The target is the FGGY N-terminal domain of a putative carbohydrate kinase from a Chloroflexota bacterium. The site combines strands, helices and loops, with hydrophobic patches beside charged side chains. The binder is a 65-residue miniprotein that initially meets it with two helices and two strands.

Target sequence: MLYLGIDAGTTALKVGLFDERGIARAIASEEYTLLTPSADQVEFDSENYWQACMRVVRRVIAQADAQRDEIVALTVSSQGQTTIAVDEQGRALRPALVWLDNRASEAARKIAAHFDPHEVYAATGNSEVVPMWTACKILWLKENEPDIFRRAHKFLLVEDFLLYRLSGRFATDGAIACSSLLWDARHGKWW

Starting binder: MYRFDVSDDPFSFIAQFLLKLPSKKDFRDDDDDYYRFFFYNKKTNQYSSMVVVTNDRLREFLDEI

Structure prediction before any mutation:
Amino acid sequence: MLYLGIDAGTTALKVGLFDERGIARAIASEEYTLLTPSADQVEFDSENYWQACMRVVRRVIAQADAQRDEIVALTVSSQGQTTIAVDEQGRALRPALVWLDNRASEAARKIAAHFDPHEVYAATGNSEVVPMWTACKILWLKENEPDIFRRAHKFLLVEDFLLYRLSGRFATDGAIACSSLLWDARHGKWW
Amino acid sequence: MYRFDVSDDPFSFIAQFLLKLPSKKDFRDDDDDYYRFFFYNKKTNQYSSMVVVTNDRLREFLDEI
Repeated sequence: MLYLGIDAGTTALKVGLFDERGIARAIASEEYTLLTPSADQVEFDSENYWQACMRVVRRVIAQADAQRDEIVALTVSSQGQTTIAVDEQGRALRPALVWLDNRASEAARKIAAHFDPHEVYAATGNSEVVPMWTACKILWLKENEPDIFRRAHKFLLVEDFLLYRLSGRFATDGAIACSSLLWDARHGKWW
Repeated sequence: MYRFDVSDDPFSFIAQFLLKLPSKKDFRDDDDDYYRFFFYNKKTNQYSSMVVVTNDRLREFLDEI
């Protein structure tokens, strides 16, 4: 029995094929080049996450000389906070806002003004609202790209985007980040 | 939702984590094809998640590749 592990990191996608002991039978990776439209902006074409995933998975299966029926489970992990606005068909409406992107500084200030630092720390484990957070990026889209915000069906993390492409179903109800504040920008409330 | 502390490479725990999970029934308690686990990296002080895909969804993906 073999297990396929996918990690969509910040600058590279890595795939491992592991045996029942957790020992890698093969590992492969592909680096991707992030777009930097300005000093505080970091973007990536979301389709390239999927295409890299396909290429690297094929490569690791070939390197391991594995039969597909030997693979009994697949795991997906990814960078947190990277935000992908998608339509009802799961297609990206714009380049991903990579977690390193700091364009949402004004949105971060607005969100911080609604909460004291103690409430933020109690809810998130962080004492400061920073522009990298998914909620800040969603508010930025609402204010600066309202057409895209209005057309968005969901806001996905990278792993959620890959899971949609794997299965044709959304695994989450919008942008959920395990390491950031959640903000329902359509209803103006925190989770 | 489960929380785990991960100190190093997540790949070293994938197969061991899957083998130690409860029965297949627990993977599908909500009629979802996916199970999400949250873990905390003490080295970077960052949270991340891992999603497990099994059964028909796994076969569909592998057939596509």

All structures and outcomes here are computed predictions, untested by experiment. Each mutant is made from, and compared with, the best design so far. Swapped residues always belong to the binder.

## Mutant 1

Phe11→Val/Leu18→Arg changes two helix residues, which touch target Lys14 and Phe18, and target Tyr3, respectively. Once these swaps are in the sequence, predicted affinity is lower. The model cannot place the binder reliably, so new contacts are unknown. Shrinking one hydrophobic side chain and charging another could each be costly.

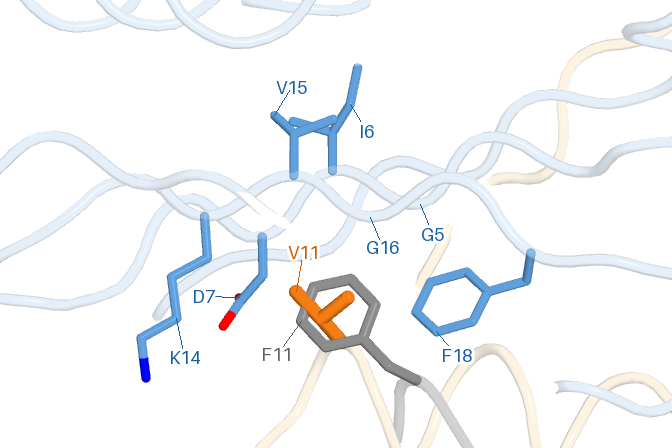
Phe11→Val near target Lys14 and Phe18, with the old side chain gray, the new one orange and target residues blue. Throughout, dashed lines are the polar contacts of just the one model drawn; some don't hold up in repeat predictions, and the text doesn't count them.

## Mutant 2

In Lys20→Gln/Val51→Tyr, Lys20 has no lasting contact, while Val51 pairs its backbone with target Val76 and touches target Leu163. Predicted binding rises, and both swaps are kept. Tyr51 retains those contacts, reaches target Glu159 and Ala171, and hydrogen-bonds to target Asp160. Gln20 remains unengaged, so the likelier cause is tyrosine, whose ring and hydroxyl suit this partly greasy, partly acidic patch.

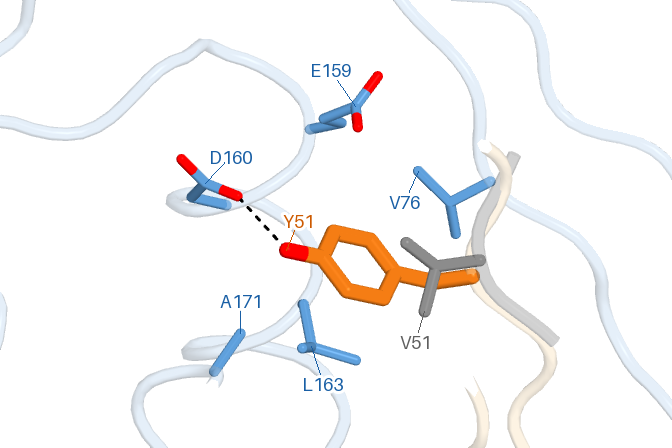
Val51→Tyr with target Val76, Glu159, Asp160, Leu163 and Ala171.

## Mutant 3

Thr54→Ser/Phe61→Trp alters a loop residue touching target Ala73 and a helix residue lying against target Trp50, Val57, Leu74 and Leu166. The predicted bottom line is essentially unaffected binding, and the swaps are not retained. Both new residues keep the same partners, suggesting that the larger ring fits but adds little.

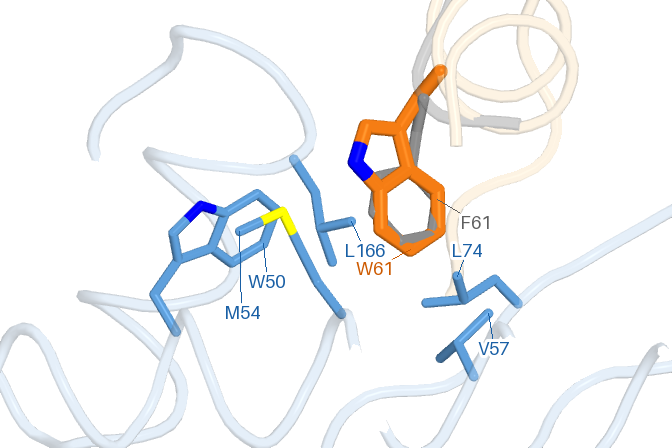
Phe61→Trp with target Trp50, Val57, Leu74 and Leu166.

## Mutant 4

The swaps are Phe11→Leu/Ile14→Ala/Leu19→Ile/Arg57→Lys, all in helices. On the target, Phe11 touches Lys14 through Gly16, Phe18 and Ile27; Ile14 touches Gly5 and Phe18; Leu19 touches Arg21; and Arg57 binds Ser167 near the like-charged Arg169. With these in place, affinity is expected to be higher, and all four carry forward.

Leu11 now reaches target Gly5 through Asp7, Ala14 meets target Thr75, and Ile19 spreads to target Tyr3 and Glu20 through Gly22. Lys57 holds Ser167 without the close approach to Arg169. Better helix seating and reduced repulsion may both contribute.

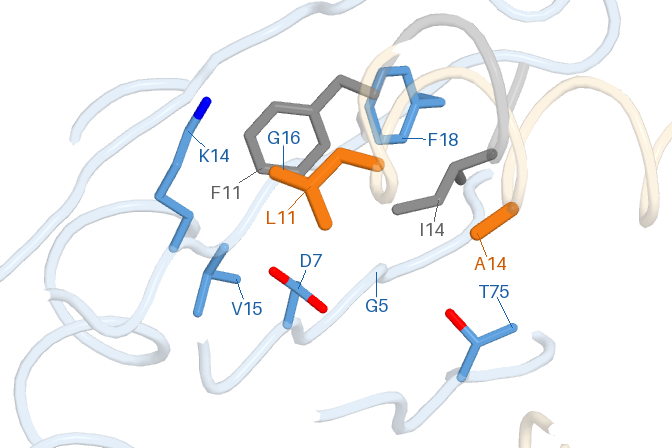
Phe11→Leu/Ile14→Ala with target Gly5, Asp7, Lys14, Phe18 and Thr75.

## Mutant 5

Arg3→Glu/Phe39→Tyr changes a helix residue and a strand residue, neither in regular contact with the target. Modelled binding drops. The new side chains make no lasting contact either, and although a few interactions elsewhere disappear, the contacts offer no clear explanation.

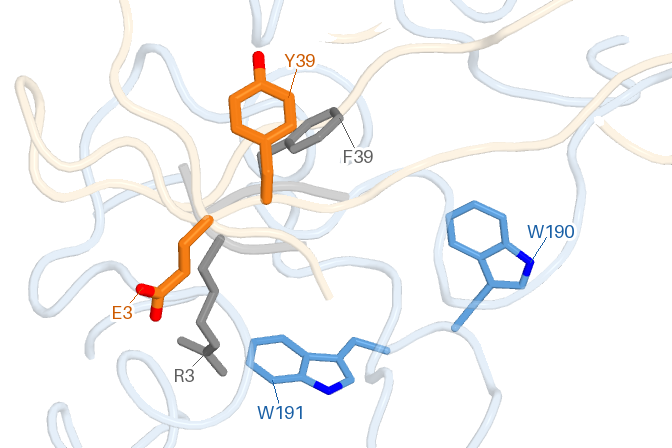
Arg3→Glu/Phe39→Tyr with target Trp190 and Trp191.

## Mutant 6

In Ala15→Ile/Tyr34→Leu, the helix alanine touches target Phe18, and the strand tyrosine rests against target Leu163, Arg169 and Ala171. The prediction comes down to improved binding, and this becomes the best design so far.

Ile15 adds target Tyr3. Leu34 lies against target Ser167, Arg169 and Ile176 and forms a backbone hydrogen bond with target Ala177. The binder shifts, bringing its Phe4 to target Trp183 and Trp190 and its Phe17 to target Leu181. Leucine may let the strand settle where a ring cannot, though the two swaps are not separated.

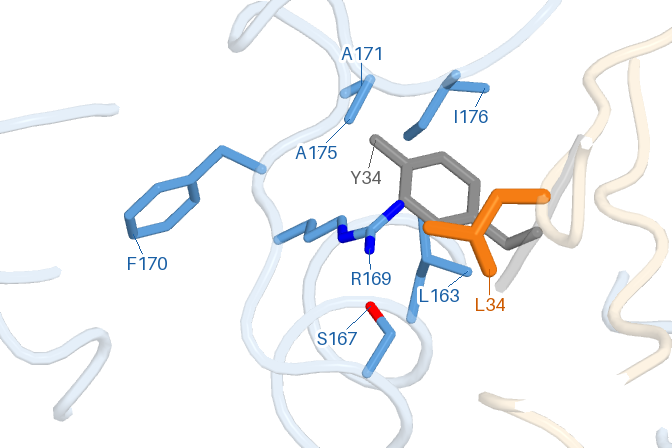
Tyr34→Leu with target Leu163, Ser167, Arg169 and Ile176.

## Mutant 7

Leu34→Ala/Phe39→Tyr replaces that leucine, with its hold on target Ile176 and Ala177, and Phe39, which now touches target Trp190. Once both are changed, predicted affinity is far lower. Ala34 only grazes target Leu163, Tyr39 is disengaged, and the contacts of binder Phe4 and Phe17 vanish. Alanine is probably too small to anchor the strand, but Phe39→Tyr has also accompanied an earlier predicted loss.

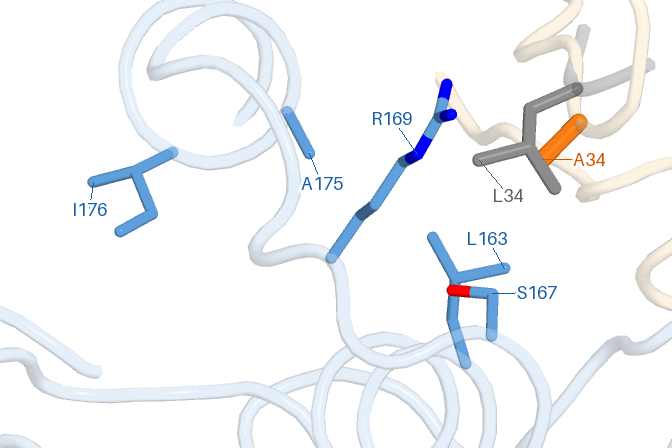
Leu34→Ala with target Leu163, Ser167, Arg169 and Ile176.

## Mutant 8

In Gln46→Lys/Met50→Ile/Ile65→Val, Gln46 has no partner, Met50 touches target Thr75, and the terminal Ile65 meets target Met54, Val57, Arg58 and Arg68. Predicted binding stays about level, and the swaps are set aside. Lys46 is unengaged and the other two keep their partners, so these positions appear to tolerate modest hydrophobic exchanges.

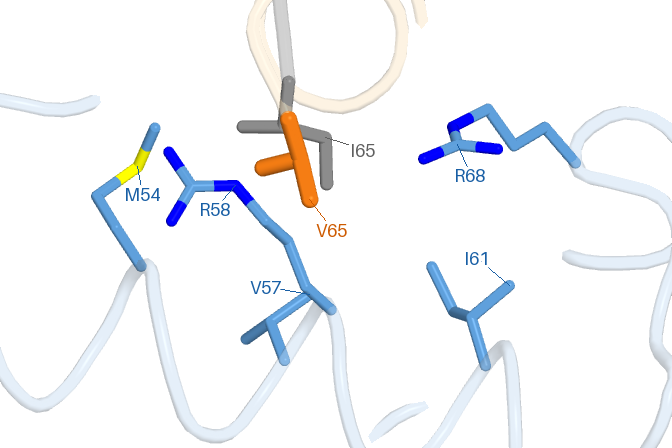
Ile65→Val with target Met54, Val57, Arg58 and Arg68.

## Mutant 9

Next comes Leu11→Val/Phe39→Tyr/Lys42→Glu. On the target, Leu11 covers Gly5, Ile6, Lys14, Val15 and Phe18, Phe39 touches Trp190, and the loop residue Lys42 touches Trp191 near the like-charged Arg186. The computed result is poorer binding. Val11 trades target Ile6 and Val15 for Asp7, while Tyr39 and Glu42 find no partner. Any relief of repulsion seems outweighed by lost packing.

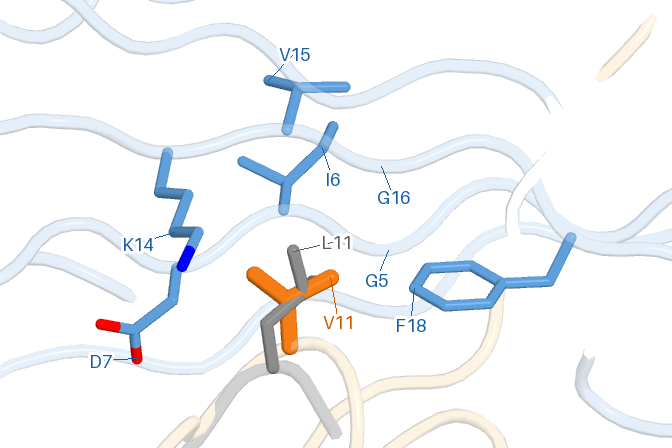
Leu11→Val with target Gly5, Ile6, Asp7, Lys14, Val15 and Phe18.

## Mutant 10

Phe13→Leu/Leu34→Tyr/Arg59→Lys/Phe61→Thr alters four interface residues. Phe13 touches target Trp183, Leu34 pairs with target Ala177, Arg59 hydrogen-bonds to the backbone of target Arg68 and Ile71, and Phe61 fills the patch around target Trp50. With these swaps, expected affinity is much lower.

The binder moves, Leu13 and Lys59 disengage, and Tyr34 lacks the backbone bond. Thr61 keeps only target Leu166, probably being too small and polar for this patch. No single swap can be assigned the loss.

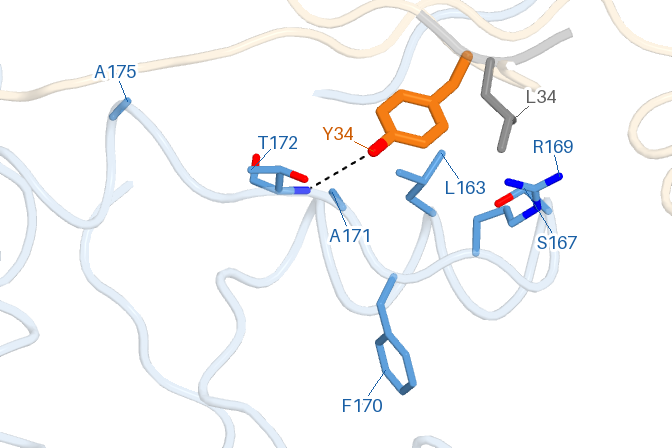
Leu34→Tyr with target Leu163, Ser167, Arg169 and Ala171.

## Mutant 11

In Asp32→Thr/Tyr35→Lys/Tyr51→Arg/Thr54→Ile, Asp32 brushes target Ala177, Tyr35 rests on it, Tyr51 bridges target Leu163 and Asp160, and Thr54 touches target Ala73. Predicted binding drops sharply. Arg51 forms salt bridges with target Asp160 and Asp173, and Ile54 keeps its partner, but Thr32 and Lys35 lose contact as the binder shifts. The new ion pairs apparently cannot offset the disturbance.

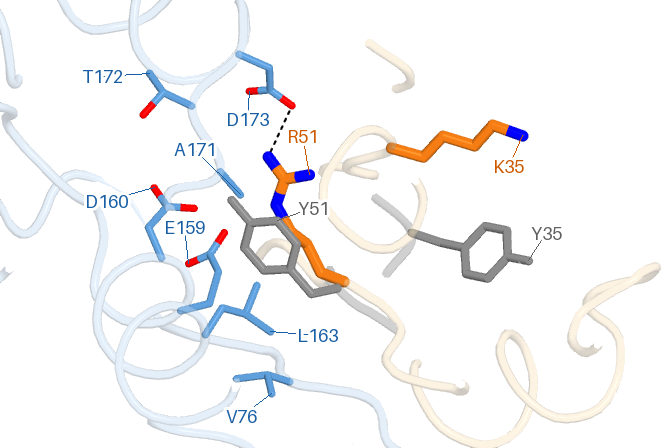
Tyr51→Arg/Tyr35→Lys with target Val76, Asp160, Leu163 and Asp173.

## Mutant 12

Met50→Ile/Ile65→Val revisits the contacts with target Thr75 and the helix around target Val57, this time leaving binder Gln46 alone. The modelled bottom line is binding essentially unaffected, and neither swap is kept. Both residues again retain their partners. Comparison with mutant 8 suggests that Gln46→Lys matters little.

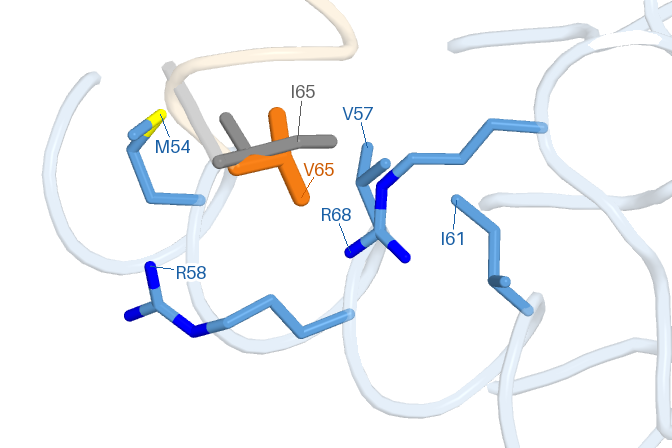
Ile65→Val beside target Met54, Val57, Arg58 and Ile61.

## Mutant 13

The swaps are Tyr35→Ala/Arg36→Lys/Arg59→Asn. Tyr35 touches target Ala177, and Arg59 binds the backbone of target Arg68 and Ile71. Arg36 forms salt bridges with target Glu159 and Asp160 and backbone bonds with target Ala177 and Ser179. Once all three are replaced, predicted affinity is far lower.

Ala35 and Lys36 disengage, Asn59 scarcely reaches Arg68, and the binder shifts. Charge alone may not suffice at position 36, since arginine offers more reach and more hydrogen bonds than lysine.

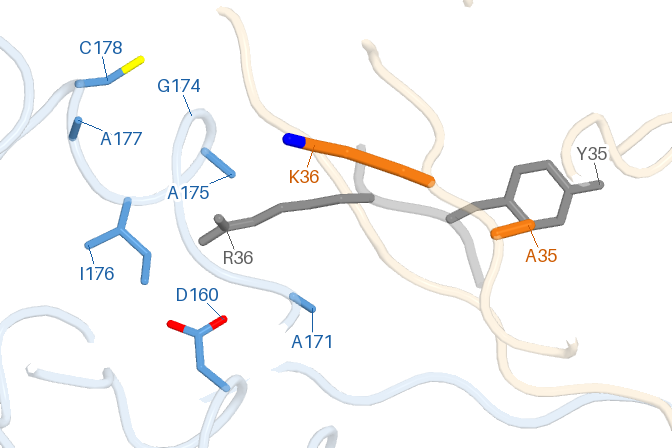
Arg36→Lys/Tyr35→Ala with target Asp160, Ile176, Ala177 and Cys178.

## Mutant 14

In Asp9→Phe/Arg28→Lys/Leu34→Phe/Leu58→Met, Asp9 forms a salt bridge with target Lys14, Arg28 touches target Met1 and Val72, Leu34 pairs with target Ala177, and Leu58 covers target Ile71 through Leu74. Computed binding falls.

The binder shifts, Phe9 forfeits the salt bridge, Lys28 disengages and Met58 loses Ile71. Phe34, like tyrosine, lies on target Leu163 and Ala171 without the backbone bond, again suggesting that a ring hinders strand pairing.

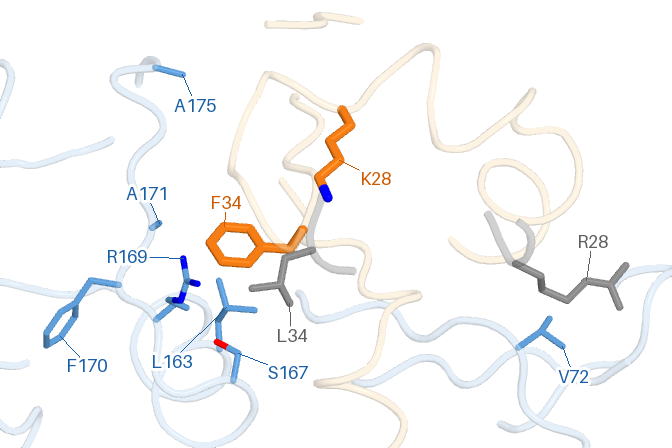
Leu34→Phe/Arg28→Lys with target Val72, Leu163, Arg169 and Ala171.

## Mutant 15

Asp33→Trp/Lys43→Glu changes two loop residues: Asp33 forms a salt bridge with target Arg169, and Lys43 touches target Arg186. On balance, predicted binding is little affected, and the swaps are not adopted. Trp33 lies against target Ser167 and Arg169, while Glu43 pairs with Arg186. One salt bridge is lost and another gained, so the effects may cancel.

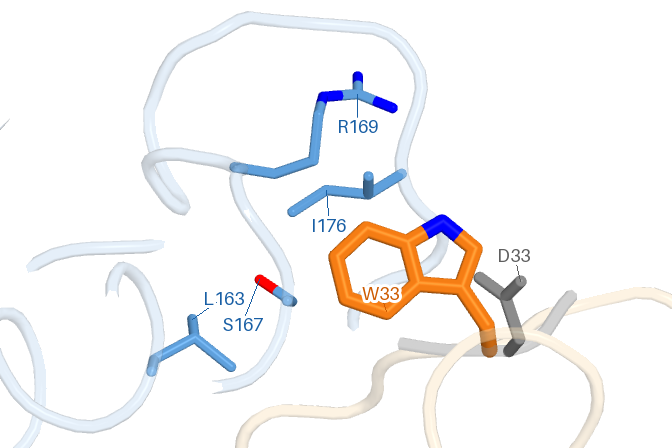
Asp33→Trp with target Ser167, Arg169 and Ile176.

## Mutant 16

Arg36→Lys/Phe38→Glu/Phe39→Tyr/Tyr51→Val involves both strands. Arg36 and Phe38 pair with the target backbone from Ala177 to Leu181, Phe39 touches target Trp190, and Arg36 and Tyr51 both bind target Asp160. With these changes, affinity is expected to be much lower.

The binder shifts, and positions 36 and 38 lose their backbone bonds. Lys36 keeps only one salt bridge, Glu38 and Tyr39 make glancing contacts, and Val51 cannot reach Asp160. Strand pairing and the grip on the acidic patch probably weaken together.

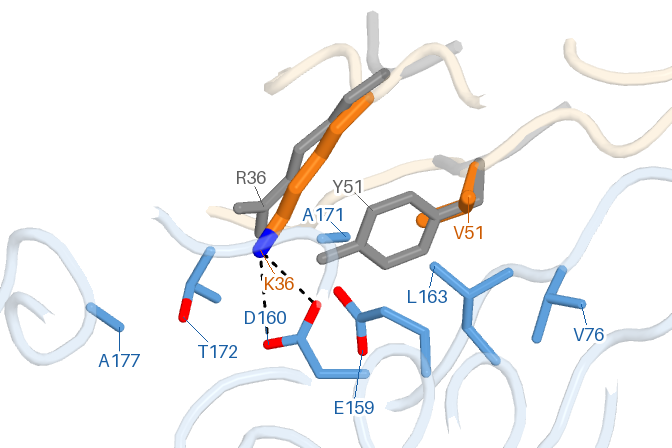
Tyr51→Val/Arg36→Lys with target Glu159, Asp160, Leu163 and Ala177.

## Mutant 17

In Tyr2→Val/Phe38→Ser/Tyr40→Phe, the helix residue Tyr2 touches target Trp190. Phe38 and Tyr40 lie on target Cys178 and Leu182 and pair with the neighboring backbone. Modelled binding drops. All three new residues lose contact, and binder Leu34 loses its backbone bond too. Serine, a poorer strand former than phenylalanine, may loosen the whole edge, although its effect is not isolated.

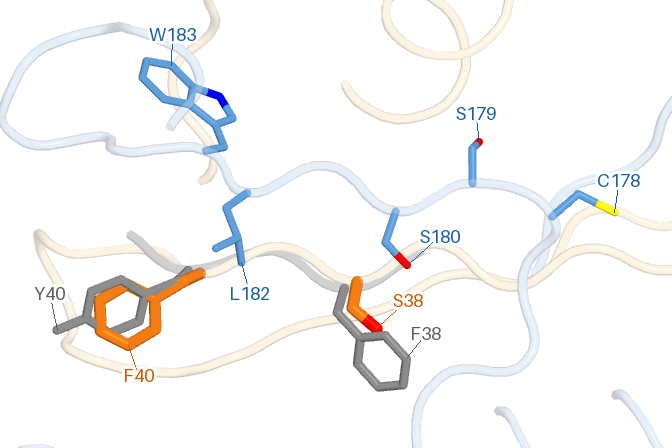
Phe38→Ser/Tyr40→Phe with target Cys178, Ser179, Leu182 and Trp183.

## Mutant 18

Ser12→Ile/Pro22→Ser/Asp26→Asn changes two helix residues and a loop residue, none with a lasting target contact. The predicted bottom line is improved binding, and all three are kept. Ile12 reaches target Phe18, Ser22 touches target Tyr3, and Asn26 stays free. Added hydrophobic contact and removal of a helix-straining proline may both help.

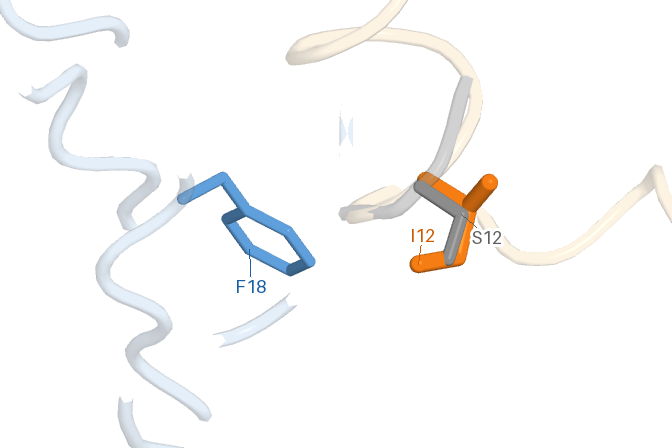
Ser12→Ile with target Phe18.

## The final design

Mutant 18 is the best overall, combining its swaps with those of mutants 2, 4 and 6. It is predicted to bind far better than the starting design, with a confidently modelled interface.

Final binder: MYRFDVSDDPLIFAIQFLIQLSSKKNFRDDDDDLYRFFFYNKKTNQYSSMYVVTNDKLREFLDEI

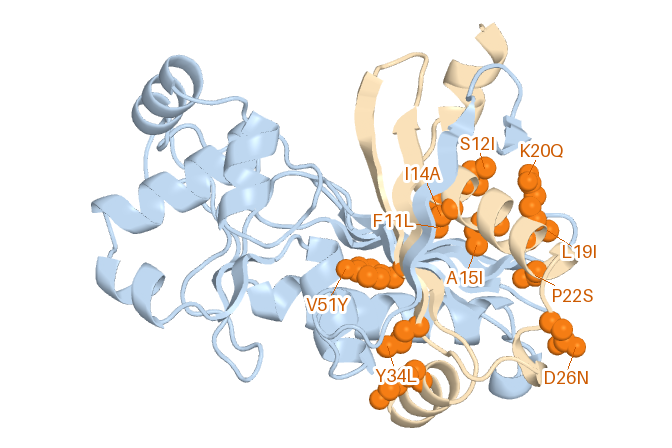
The final complex, with the target pale blue, the binder pale orange and side chains that differ from the start as orange spheres.

## What this target wants

The predictions favor a binder that pairs with two stretches of target backbone: binder residues 34 to 40 along target Ala177 to Trp183, and binder residues 51 and 53 along target Val76 and Leu74. Leucine is preferred at position 34, with aromatics at 35 and 38 to 40. Binder Arg36 and Tyr51 together serve the acidic patch at target Glu159 and Asp160.

On the helices, the models favor aliphatic side chains at 11, 12, 15, 18 and 19, facing the target surface around Tyr3 and Phe18. They also favor an aromatic at 61 against target Trp50, and arginine at 59 for bonds to the target backbone.

Most swaps come in groups, so individual effects remain inferences. The predictions argue against valine at 11, alanine or a ring at 34, lysine at 36 or 59, small or charged residues at 35 and 38, and tyrosine at 39. New salt bridges are not expected to repay the loss of strand pairing and hydrophobic packing.